# Shaping an antibody Fv against a DUF433 domain-containing protein

Target, a bacterial DUF433 domain-containing protein: MRKVSIDQLEPGMVLERPILRGSTVFLGKGVVLGETAISRLRSMEIEHAFVEGSEEQPISRDEAMTLLDERFRNKEDDPLLKHIKNLVREHIAGLYD

Starting Fv, numbered sequentially along each chain: VH: QVQLVQSGAEVKKPGSSVKVSCKASGGTFRDFLISWVRQAPGQGLEWMGWIDPILDAYNYAQKFQGRVIITADESSNTAYMELNSLKSEDTAVYYCAKGKSLMDLLFDDDDDDDTIIWGQGTMVTVSS VL: DIVLTQTPLSLPVSLGDQASISCRSSQSLVRYYGIKGFHWYLQKPGQSPKLLIYKVSNRASGVPDRFSGSGSGTDFTLKISRVEAEDLGVYFCSQGNYSGPQTFGAGTKLELK

Computed backbone of the complex, before any changes:
Amino acid sequence: MRKVSIDQLEPGMVLERPILRGSTVFLGKGVVLGETAISRLRSMEIEHAFVEGSEEQPISRDEAMTLLDERFRNKEDDPLLKHIKNLVREHIAGLYD
Amino acid sequence: QVQLVQSGAEVKKPGSSVKVSCKASGGTFRDFLISWVRQAPGQGLEWMGWIDPILDAYNYAQKFQGRVIITADESSNTAYMELNSLKSEDTAVYYCAKGKSLMDLLFDDDDDDDTIIWGQGTMVTVSS
Amino acid sequence: DIVLTQTPLSLPVSLGDQASISCRSSQSLVRYYGIKGFHWYLQKPGQSPKLLIYKVSNRASGVPDRFSGSGSGTDFTLKISRVEAEDLGVYFCSQGNYSGPQTFGAGTKLELK
């Protein structure tokens, strides 16, 4: 799933989340957008849409843990921040299981 | 009254393709969202996808992604459904159905009559 | 994806009986998409499906007033106050919020005992 600005929409992009008008679905999940649909979306004062696409290739477990350690460098002497780091570590580890 | 007339029955071999047509009369094709639905013998209804010619937008069911192509030719008032890489499990009656264009959600009152009309169906048999 | 579960799958009746068919959605249709895309169809043997009830409770043109639809959220019901011979066939519920994926219930066969 990718968040794109309305100005960056191109024909052939596929909606990953619905676009609403009030409480009613205008364009649902899975719609492949053409130029006319994109033009209408631009006129609706919508800033972003969620479209299909791969996130960048997932980083390895080791790289993710390294980035976590770098983010918390010199912050582990605070017991609250140490606890938060451990919760985030468990969450990241779960993504690779 | 709008009527949808589909192309005739087809017999196909596994691995080939079929293209079923759906011609509207009594209205313009631009006014409609056209859905394709199939029904295997003795089974229920399975949605394949739709096209909205006015919005130039479409949506394919995930089961058929990569195998189905739905198009509309406004000059001939005809929609098409092409299914590639046919298997025996694709033996079914294929229906087109028309509904209200998505553009009507932007401009029309919610109390409008929502008429849904189906074509007569096209039997596609896939056998070796 | 939204799954529609119809009950019963077979409904044996005598002519003149009341009949009730349920359709349950795996997700609330009101909260996110509205119920404007919830419909009932009747398919008679050898025929294409025909619209019976649209937008939950509105009878399609030519549908007798013995048919009524109701429901909201996840639970929807089709009722026939007095079954006639022309009512026999397979009933399908469907949802399709106009622009999203469309789904159908498995069908309910209304048949004579």

Every structure and outcome here comes from computational prediction, and none has been confirmed by experiment.

## Step 1

Q: How would light Gly96 to Arg with light Pro101 to Glu change engagement with the target?

A: Predicted engagement is far weaker than for the parent sequence, meaning the best design so far. In CDR-L3, Gly96 has no stable target contact and Pro101 only grazes target Lys29. The variant yields no reliable bound structure. Glycine and proline often set a loop's shape, so replacing both may distort it.

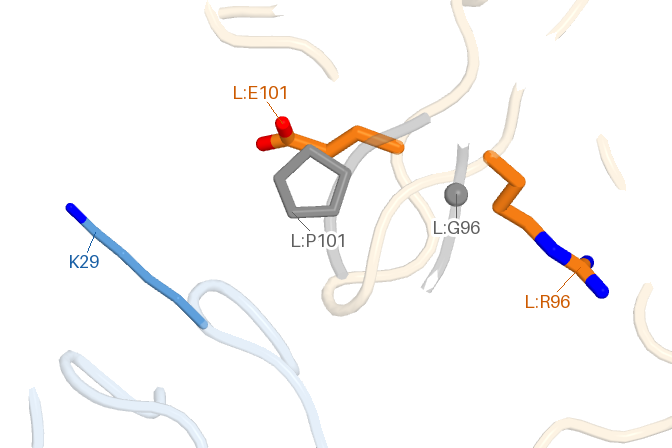
Light Gly96 to Arg and Pro101 to Glu with target Lys29, showing old side chains in gray, new ones in orange and the target in blue. These views use one predicted model apiece and draw its polar contacts as dashes; the text goes by what most predictions agree on, which may be fewer bonds.

## Step 2

Q: Could heavy Asn59 to Asp with heavy Met103 to Glu give a tighter hold?

A: No, the predicted hold is much looser. Asn59, in CDR-H2, hydrogen bonds to the backbone of target Lys29 and rests against Gly30 and Val31. Met103, in CDR-H3, lies against target Arg40. Acids might seem to suit these basic neighbors, but the variant's placement is uncertain. Aspartate lacks asparagine's hydrogen bond donor and glutamate is less hydrophobic than methionine; either could matter.

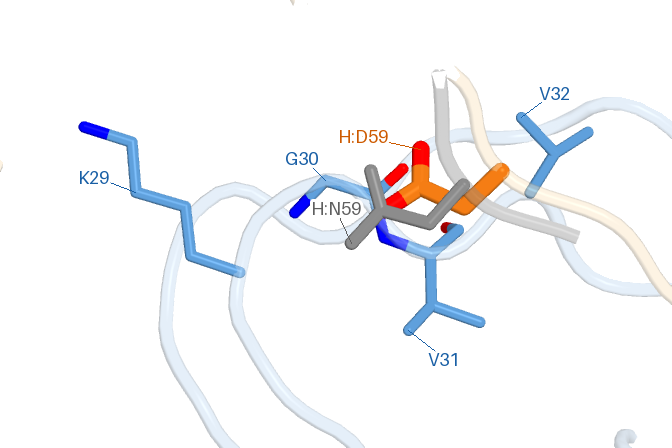
Heavy Asn59 to Asp, overlaid on the parent's pose, with target Lys29 through Val32.

## Step 3

Q: Briefly, what do heavy Ala57 to Asn and heavy Asn59 to Thr do to binding?

A: They impair predicted binding. Ala57, in CDR-H2, skims target Val31, Val32, Gly34 and Ala37. With no dependable model of the variant, we can only suppose that asparagine crowds this spot or that the shorter threonine misses the backbone of target Lys29.

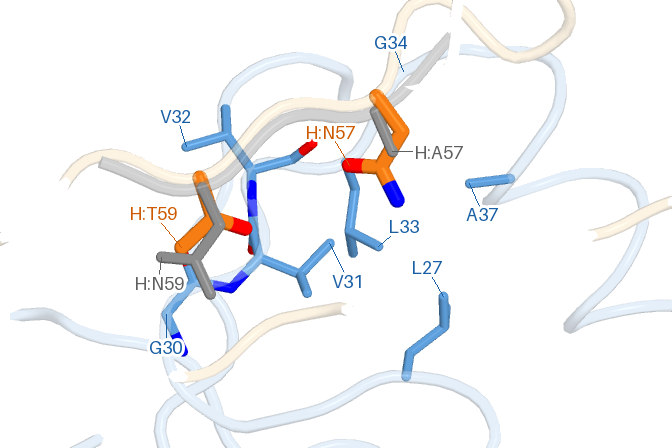
Heavy Ala57 to Asn and Asn59 to Thr, overlaid on the parent's pose, with target Leu27, Gly30 through Gly34, and Ala37.

## Step 4

Q: Would one anticipate weaker binding from heavy Trp50 to Tyr with light Ser99 to Thr?

A: Yes, weaker binding is predicted. Trp50, in CDR-H2, covers target Val31. Ser99, in CDR-L3, hydrogen bonds to the backbone of target Phe26 and Gly28 and sits against Leu27. Both substitutions look conservative, yet no convincing complex emerges, and this pair alone cannot show which is responsible.

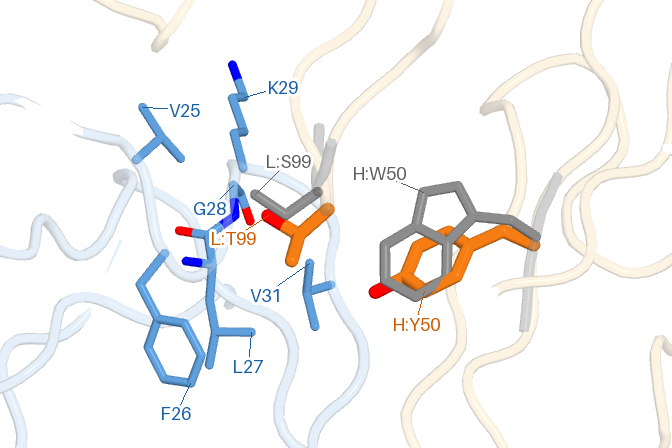
Light Ser99 to Thr and heavy Trp50 to Tyr, overlaid on the parent's pose, with target Val25 through Lys29 and Val31.

## Step 5

Q: How would heavy Asp56 to Leu with light Tyr32 to Asn change engagement?

A: They weaken predicted engagement. Asp56, in CDR-H2, nestles against target Gly34, their backbones hydrogen bonded. Tyr32, in CDR-L1, brushes target Leu20, Ser23 and Val25. The variant has no trustworthy pose. Leucine could in principle keep a backbone bond, so the cost may lie in loop shape or the lost tyrosine ring.

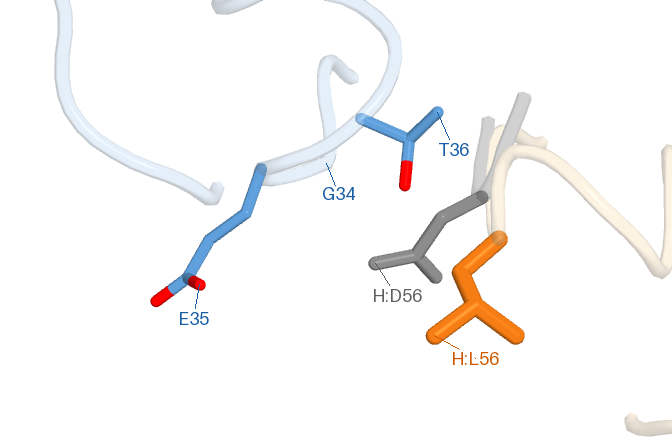
Heavy Asp56 to Leu, overlaid on the parent's pose, with target Gly34, Glu35 and Thr36.

## Step 6

Q: Could light Tyr33 to Val with light Ser99 to Met tighten the hold?

A: No, a looser hold is predicted. Tyr33, in CDR-L1, leans on target Val25, while Ser99 bonds to the target backbone. The new contacts cannot be read with confidence. Methionine may be too bulky so near that backbone, though valine could share the blame.

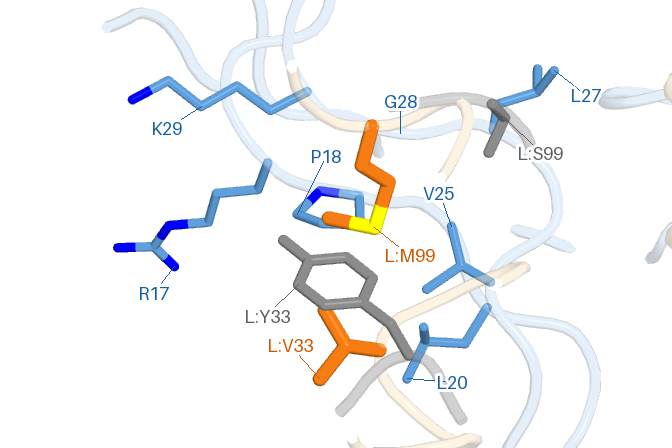
Light Ser99 to Met and Tyr33 to Val, overlaid on the parent's pose, with target residues including Leu20, Val25, Leu27 and Gly28.

## Step 7

Q: In short, how do heavy Asp56 to Ile and light Tyr32 to Met affect binding?

A: They impair it in the prediction, and the variant's position on the target is unresolved. As in step 5, a hydrophobic residue replaces the aspartate beside target Gly34, and the ring near target Leu20 and Val25 goes. At least one original residue probably matters, but neither is tested alone.

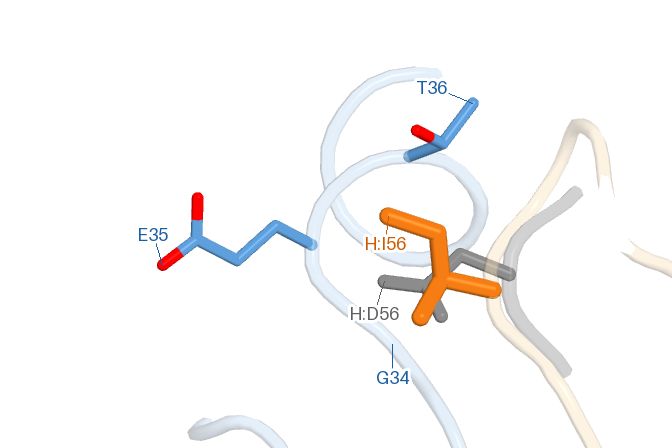
Heavy Asp56 to Ile, overlaid on the parent's pose, with target Gly34, Glu35 and Thr36.

## Step 8

Q: Would one anticipate heavy Trp50 to Tyr, by itself, to bind less well than the parent sequence?

A: Yes, weaker binding is expected, and no credible pose is found. Tryptophan's broad ring system probably covers target Val31 in a way the smaller tyrosine cannot. This substitution could account for step 4, leaving the effect of light Ser99 to Thr unknown.

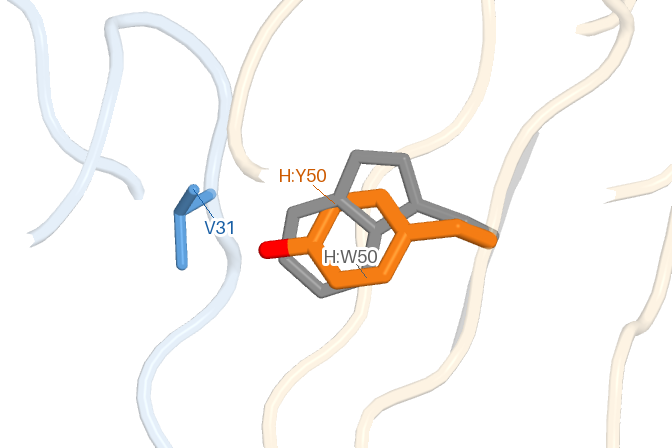
Heavy Trp50 to Tyr with target Val31.

## Step 9

Q: How would light Tyr33 to Asn with light Ser99 to Gly change engagement?

A: They strengthen predicted engagement, and this variant becomes the parent sequence. Position 33 trades packing against target Val25 for a hydrogen bond to Thr24. Gly99 gives up serine's contacts and bonds backbone to backbone with target Gly28. Having no side chain may let the loop settle closer, but the credit cannot be divided between the substitutions.

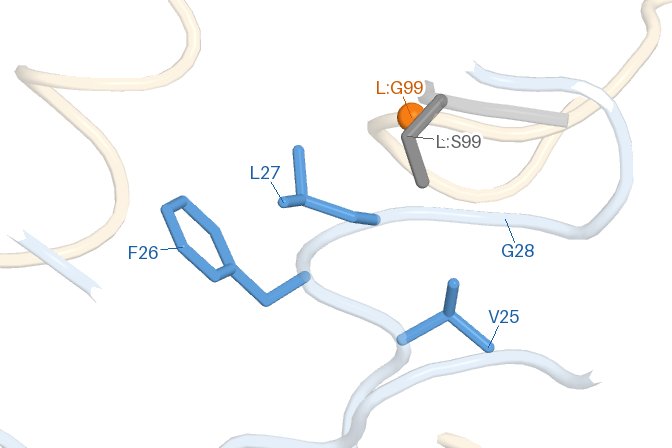
Light Ser99 to Gly with target Val25 through Gly28.

## Step 10

Q: Could heavy Ile54 to Leu with heavy Phe107 to Glu give a tighter hold?

A: Yes, the predicted hold is tighter, and both are carried forward. Position 54, in CDR-H2, just grazes target Thr36 before and after. In CDR-H3, Phe107 brushes target Arg40, whereas Glu107 makes no lasting contact, so no salt bridge can be claimed. These contacts do not explain the gain.

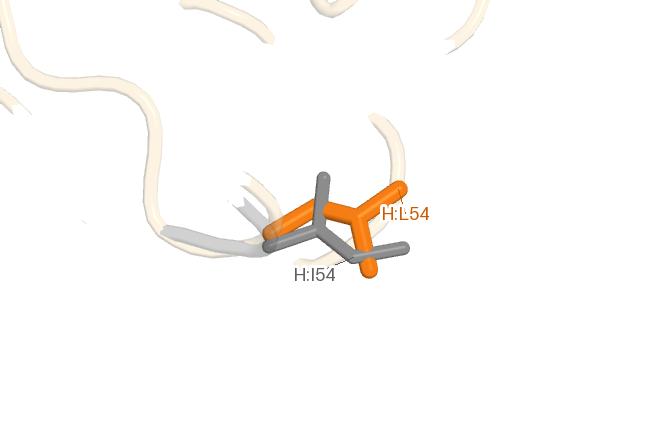
Heavy Ile54 to Leu, with no target residue near enough to draw.

## Step 11

Q: Briefly, what does light Tyr98 to His do to binding?

A: It has little predicted effect, so the parent sequence stays. Tyr98, in CDR-L3, skims target Val25 and Phe26. Histidine also skims Thr24 and Gly28, but neither ring makes a firm contact, which may explain the tolerance.

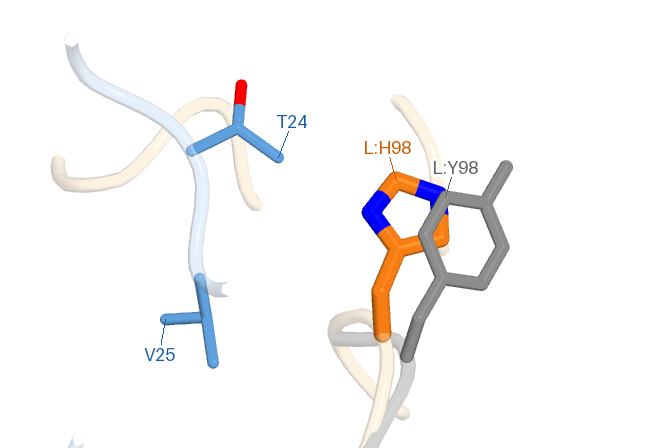
Light Tyr98 to His with target Thr24 and Val25.

## Step 12

Q: Would one anticipate weaker binding from heavy Leu55 to Tyr with light Asn33 to Gln?

A: Yes, far weaker binding is predicted. Leu55, in CDR-H2, fits against target Phe26 and Ala37 and shares a backbone hydrogen bond with Ala37. Asn33 now bonds to target Ser23 and Thr24. The variant cannot be placed reliably. Tyrosine may overfill leucine's niche, or the longer glutamine may overshoot asparagine's partners.

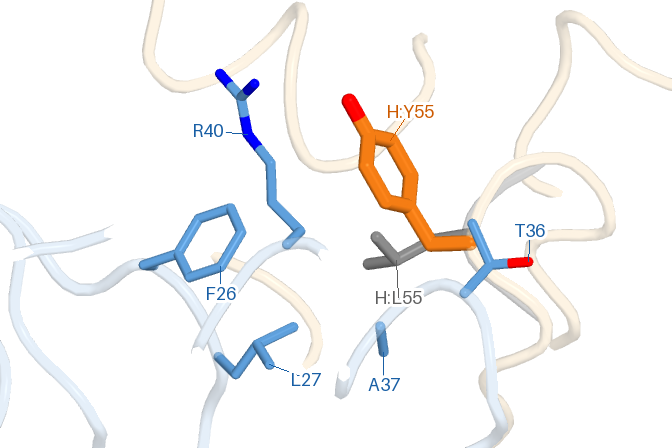
Heavy Leu55 to Tyr with target Phe26, Leu27, Thr36, Ala37 and Arg40.

## Step 13

Q: How would heavy Leu102 to Thr with light Gly99 to Leu change engagement?

A: They greatly weaken predicted engagement. In CDR-H3, Thr102 presses on target Phe26, where leucine only brushes Phe26 and Leu27. Light Leu99 reaches target Val31, but the backbone bond to Gly28 is gone. Heavy Asp56 also loses a bond to the backbone of target Glu35, and heavy Leu106 its packing against Arg40. Bulk at light 99 may shift the whole interface, though threonine could contribute.

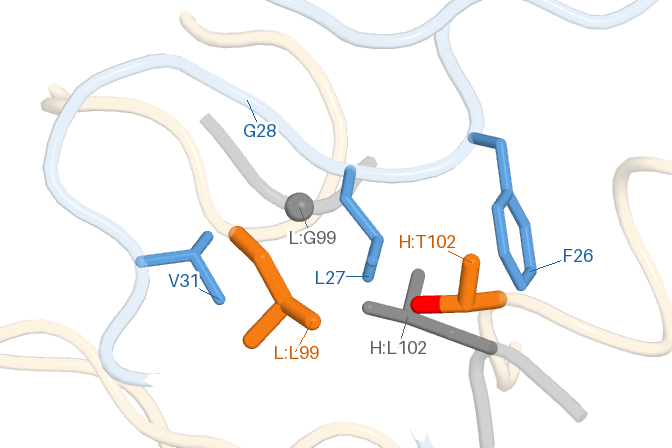
Light Gly99 to Leu and heavy Leu102 to Thr with target Phe26, Leu27, Gly28 and Val31.

## Step 14

Q: Could heavy Leu55 to Tyr with heavy Tyr58 to Arg tighten the hold?

A: No, the predicted hold is much looser, with no well-defined complex. Tyr58, in CDR-H2, lies against target Val32 and pairs with its backbone, and a charged arginine may suit that nonpolar neighbor poorly. Tyr55 features in both this steep drop and that of step 12, making it a suspect, although it is never isolated.

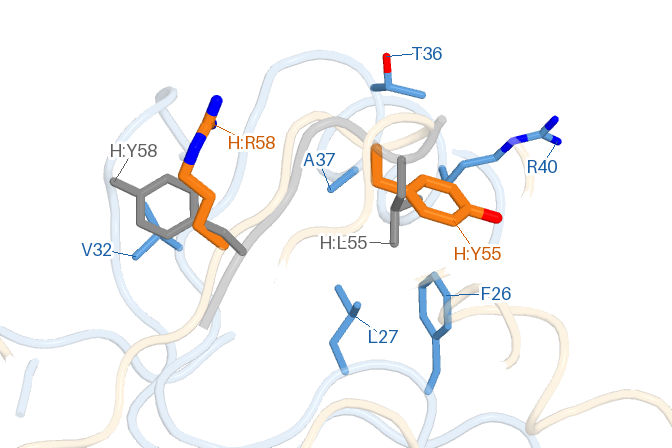
Heavy Leu55 to Tyr and Tyr58 to Arg, overlaid on the parent's pose, with target residues including Phe26, Val32 and Ala37.

## Step 15

Q: In short, how does light Gly37 to Tyr affect binding?

A: It improves predicted binding and joins the parent sequence. Gly37, in CDR-L1, has no consistent target contact, whereas tyrosine packs against target Thr24. Light Asn97 also gains a hydrogen bond to the backbone of target Val25. The ring seems to fill unused space, and this gain belongs to a single substitution.

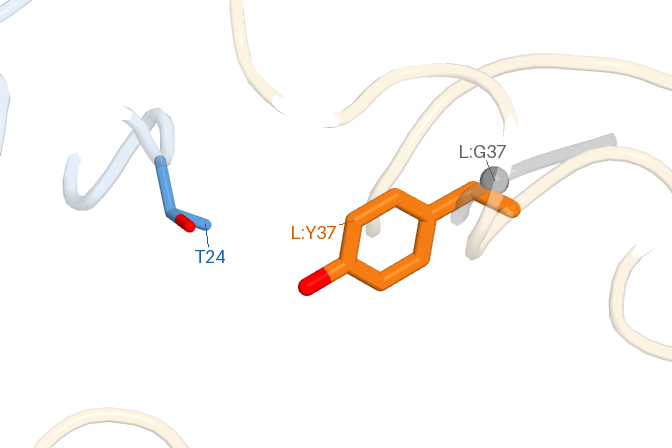
Light Gly37 to Tyr with target Thr24.

## Step 16

Q: Would one anticipate weaker binding from light Tyr98 to His with light Gly100 to Ser?

A: No, comparable binding is predicted, and neither is kept. Position 98 now makes no steady target contact with either ring, and position 100 only grazes target Gly28 as glycine or serine. Both appear peripheral.

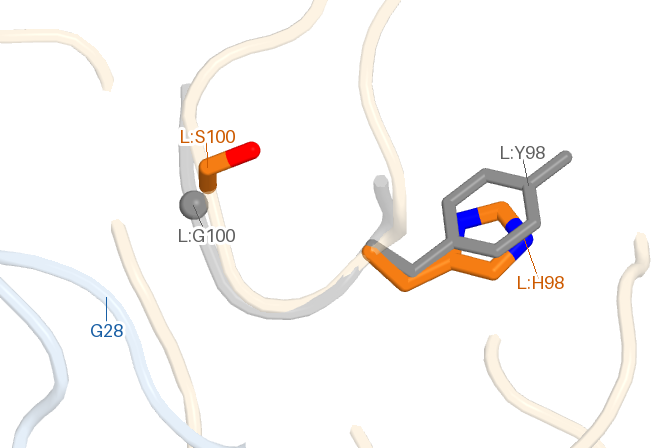
Light Tyr98 to His and Gly100 to Ser with target Gly28.

## Step 17

Q: How would heavy Gly99 to Glu change engagement?

A: It leaves predicted engagement about the same and is not kept. Neither residue at this CDR-H3 position steadily touches the target. Heavy Leu102 loses its packing against target Phe26, and light Asn97 its bond to the backbone of Val25, suggesting that these contacts are not decisive.

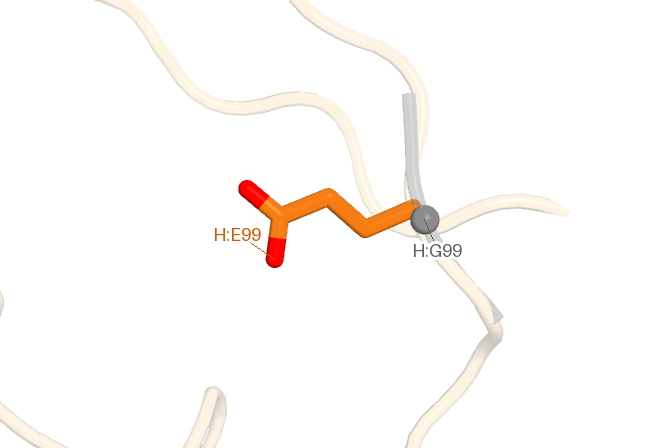
Heavy Gly99 to Glu, with no target residue near enough to draw.

## What this target wants from a binder

The best design, from step 15, carries heavy Ile54 to Leu and Phe107 to Glu with light Tyr33 to Asn, Gly37 to Tyr and Ser99 to Gly. It is predicted to bind far better than the start, through a confidently modelled interface.

Final sequence: VH: QVQLVQSGAEVKKPGSSVKVSCKASGGTFRDFLISWVRQAPGQGLEWMGWIDPLLDAYNYAQKFQGRVIITADESSNTAYMELNSLKSEDTAVYYCAKGKSLMDLLEDDDDDDDTIIWGQGTMVTVSS VL: DIVLTQTPLSLPVSLGDQASISCRSSQSLVRYNGIKYFHWYLQKPGQSPKLLIYKVSNRASGVPDRFSGSGSGTDFTLKISRVEAEDLGVYFCSQGNYGGPQTFGAGTKLELK

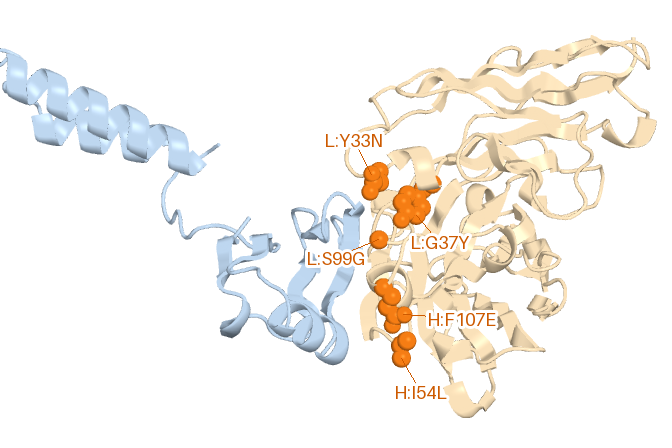
The final complex, with the target in pale blue, the binder in pale orange and side chains that differ from the start as orange spheres.

The predictions favor a CDR-H2 that follows the target's backbone, with hydrogen bonds from heavy Leu55 to Ala37, Asp56 to Gly34 and Glu35, Tyr58 to Val32, and Asn59 to Lys29. They favor hydrophobic cover too: tryptophan at heavy 50 over target Val31, heavy Leu55, Leu102 and Leu106 around target Phe26, and heavy Met103 and Leu106 against target Arg40.

On the light chain, they favor a short polar asparagine at 33 for target Ser23 and Thr24, tyrosine at 37 against Thr24, and glycine at 99 beside target Gly28. Light Tyr32 and Asn97 complete the contact around target Val25, while light 98 and 100 tolerate the modest changes tried.

The clearest substitution to avoid is heavy Trp50 to Tyr. On evidence from paired substitutions only, the predictions also disfavor bulk at light 99 or heavy 55, hydrophobic residues at heavy 56, replacing heavy Asn59, and adding charges at light 96 and 101.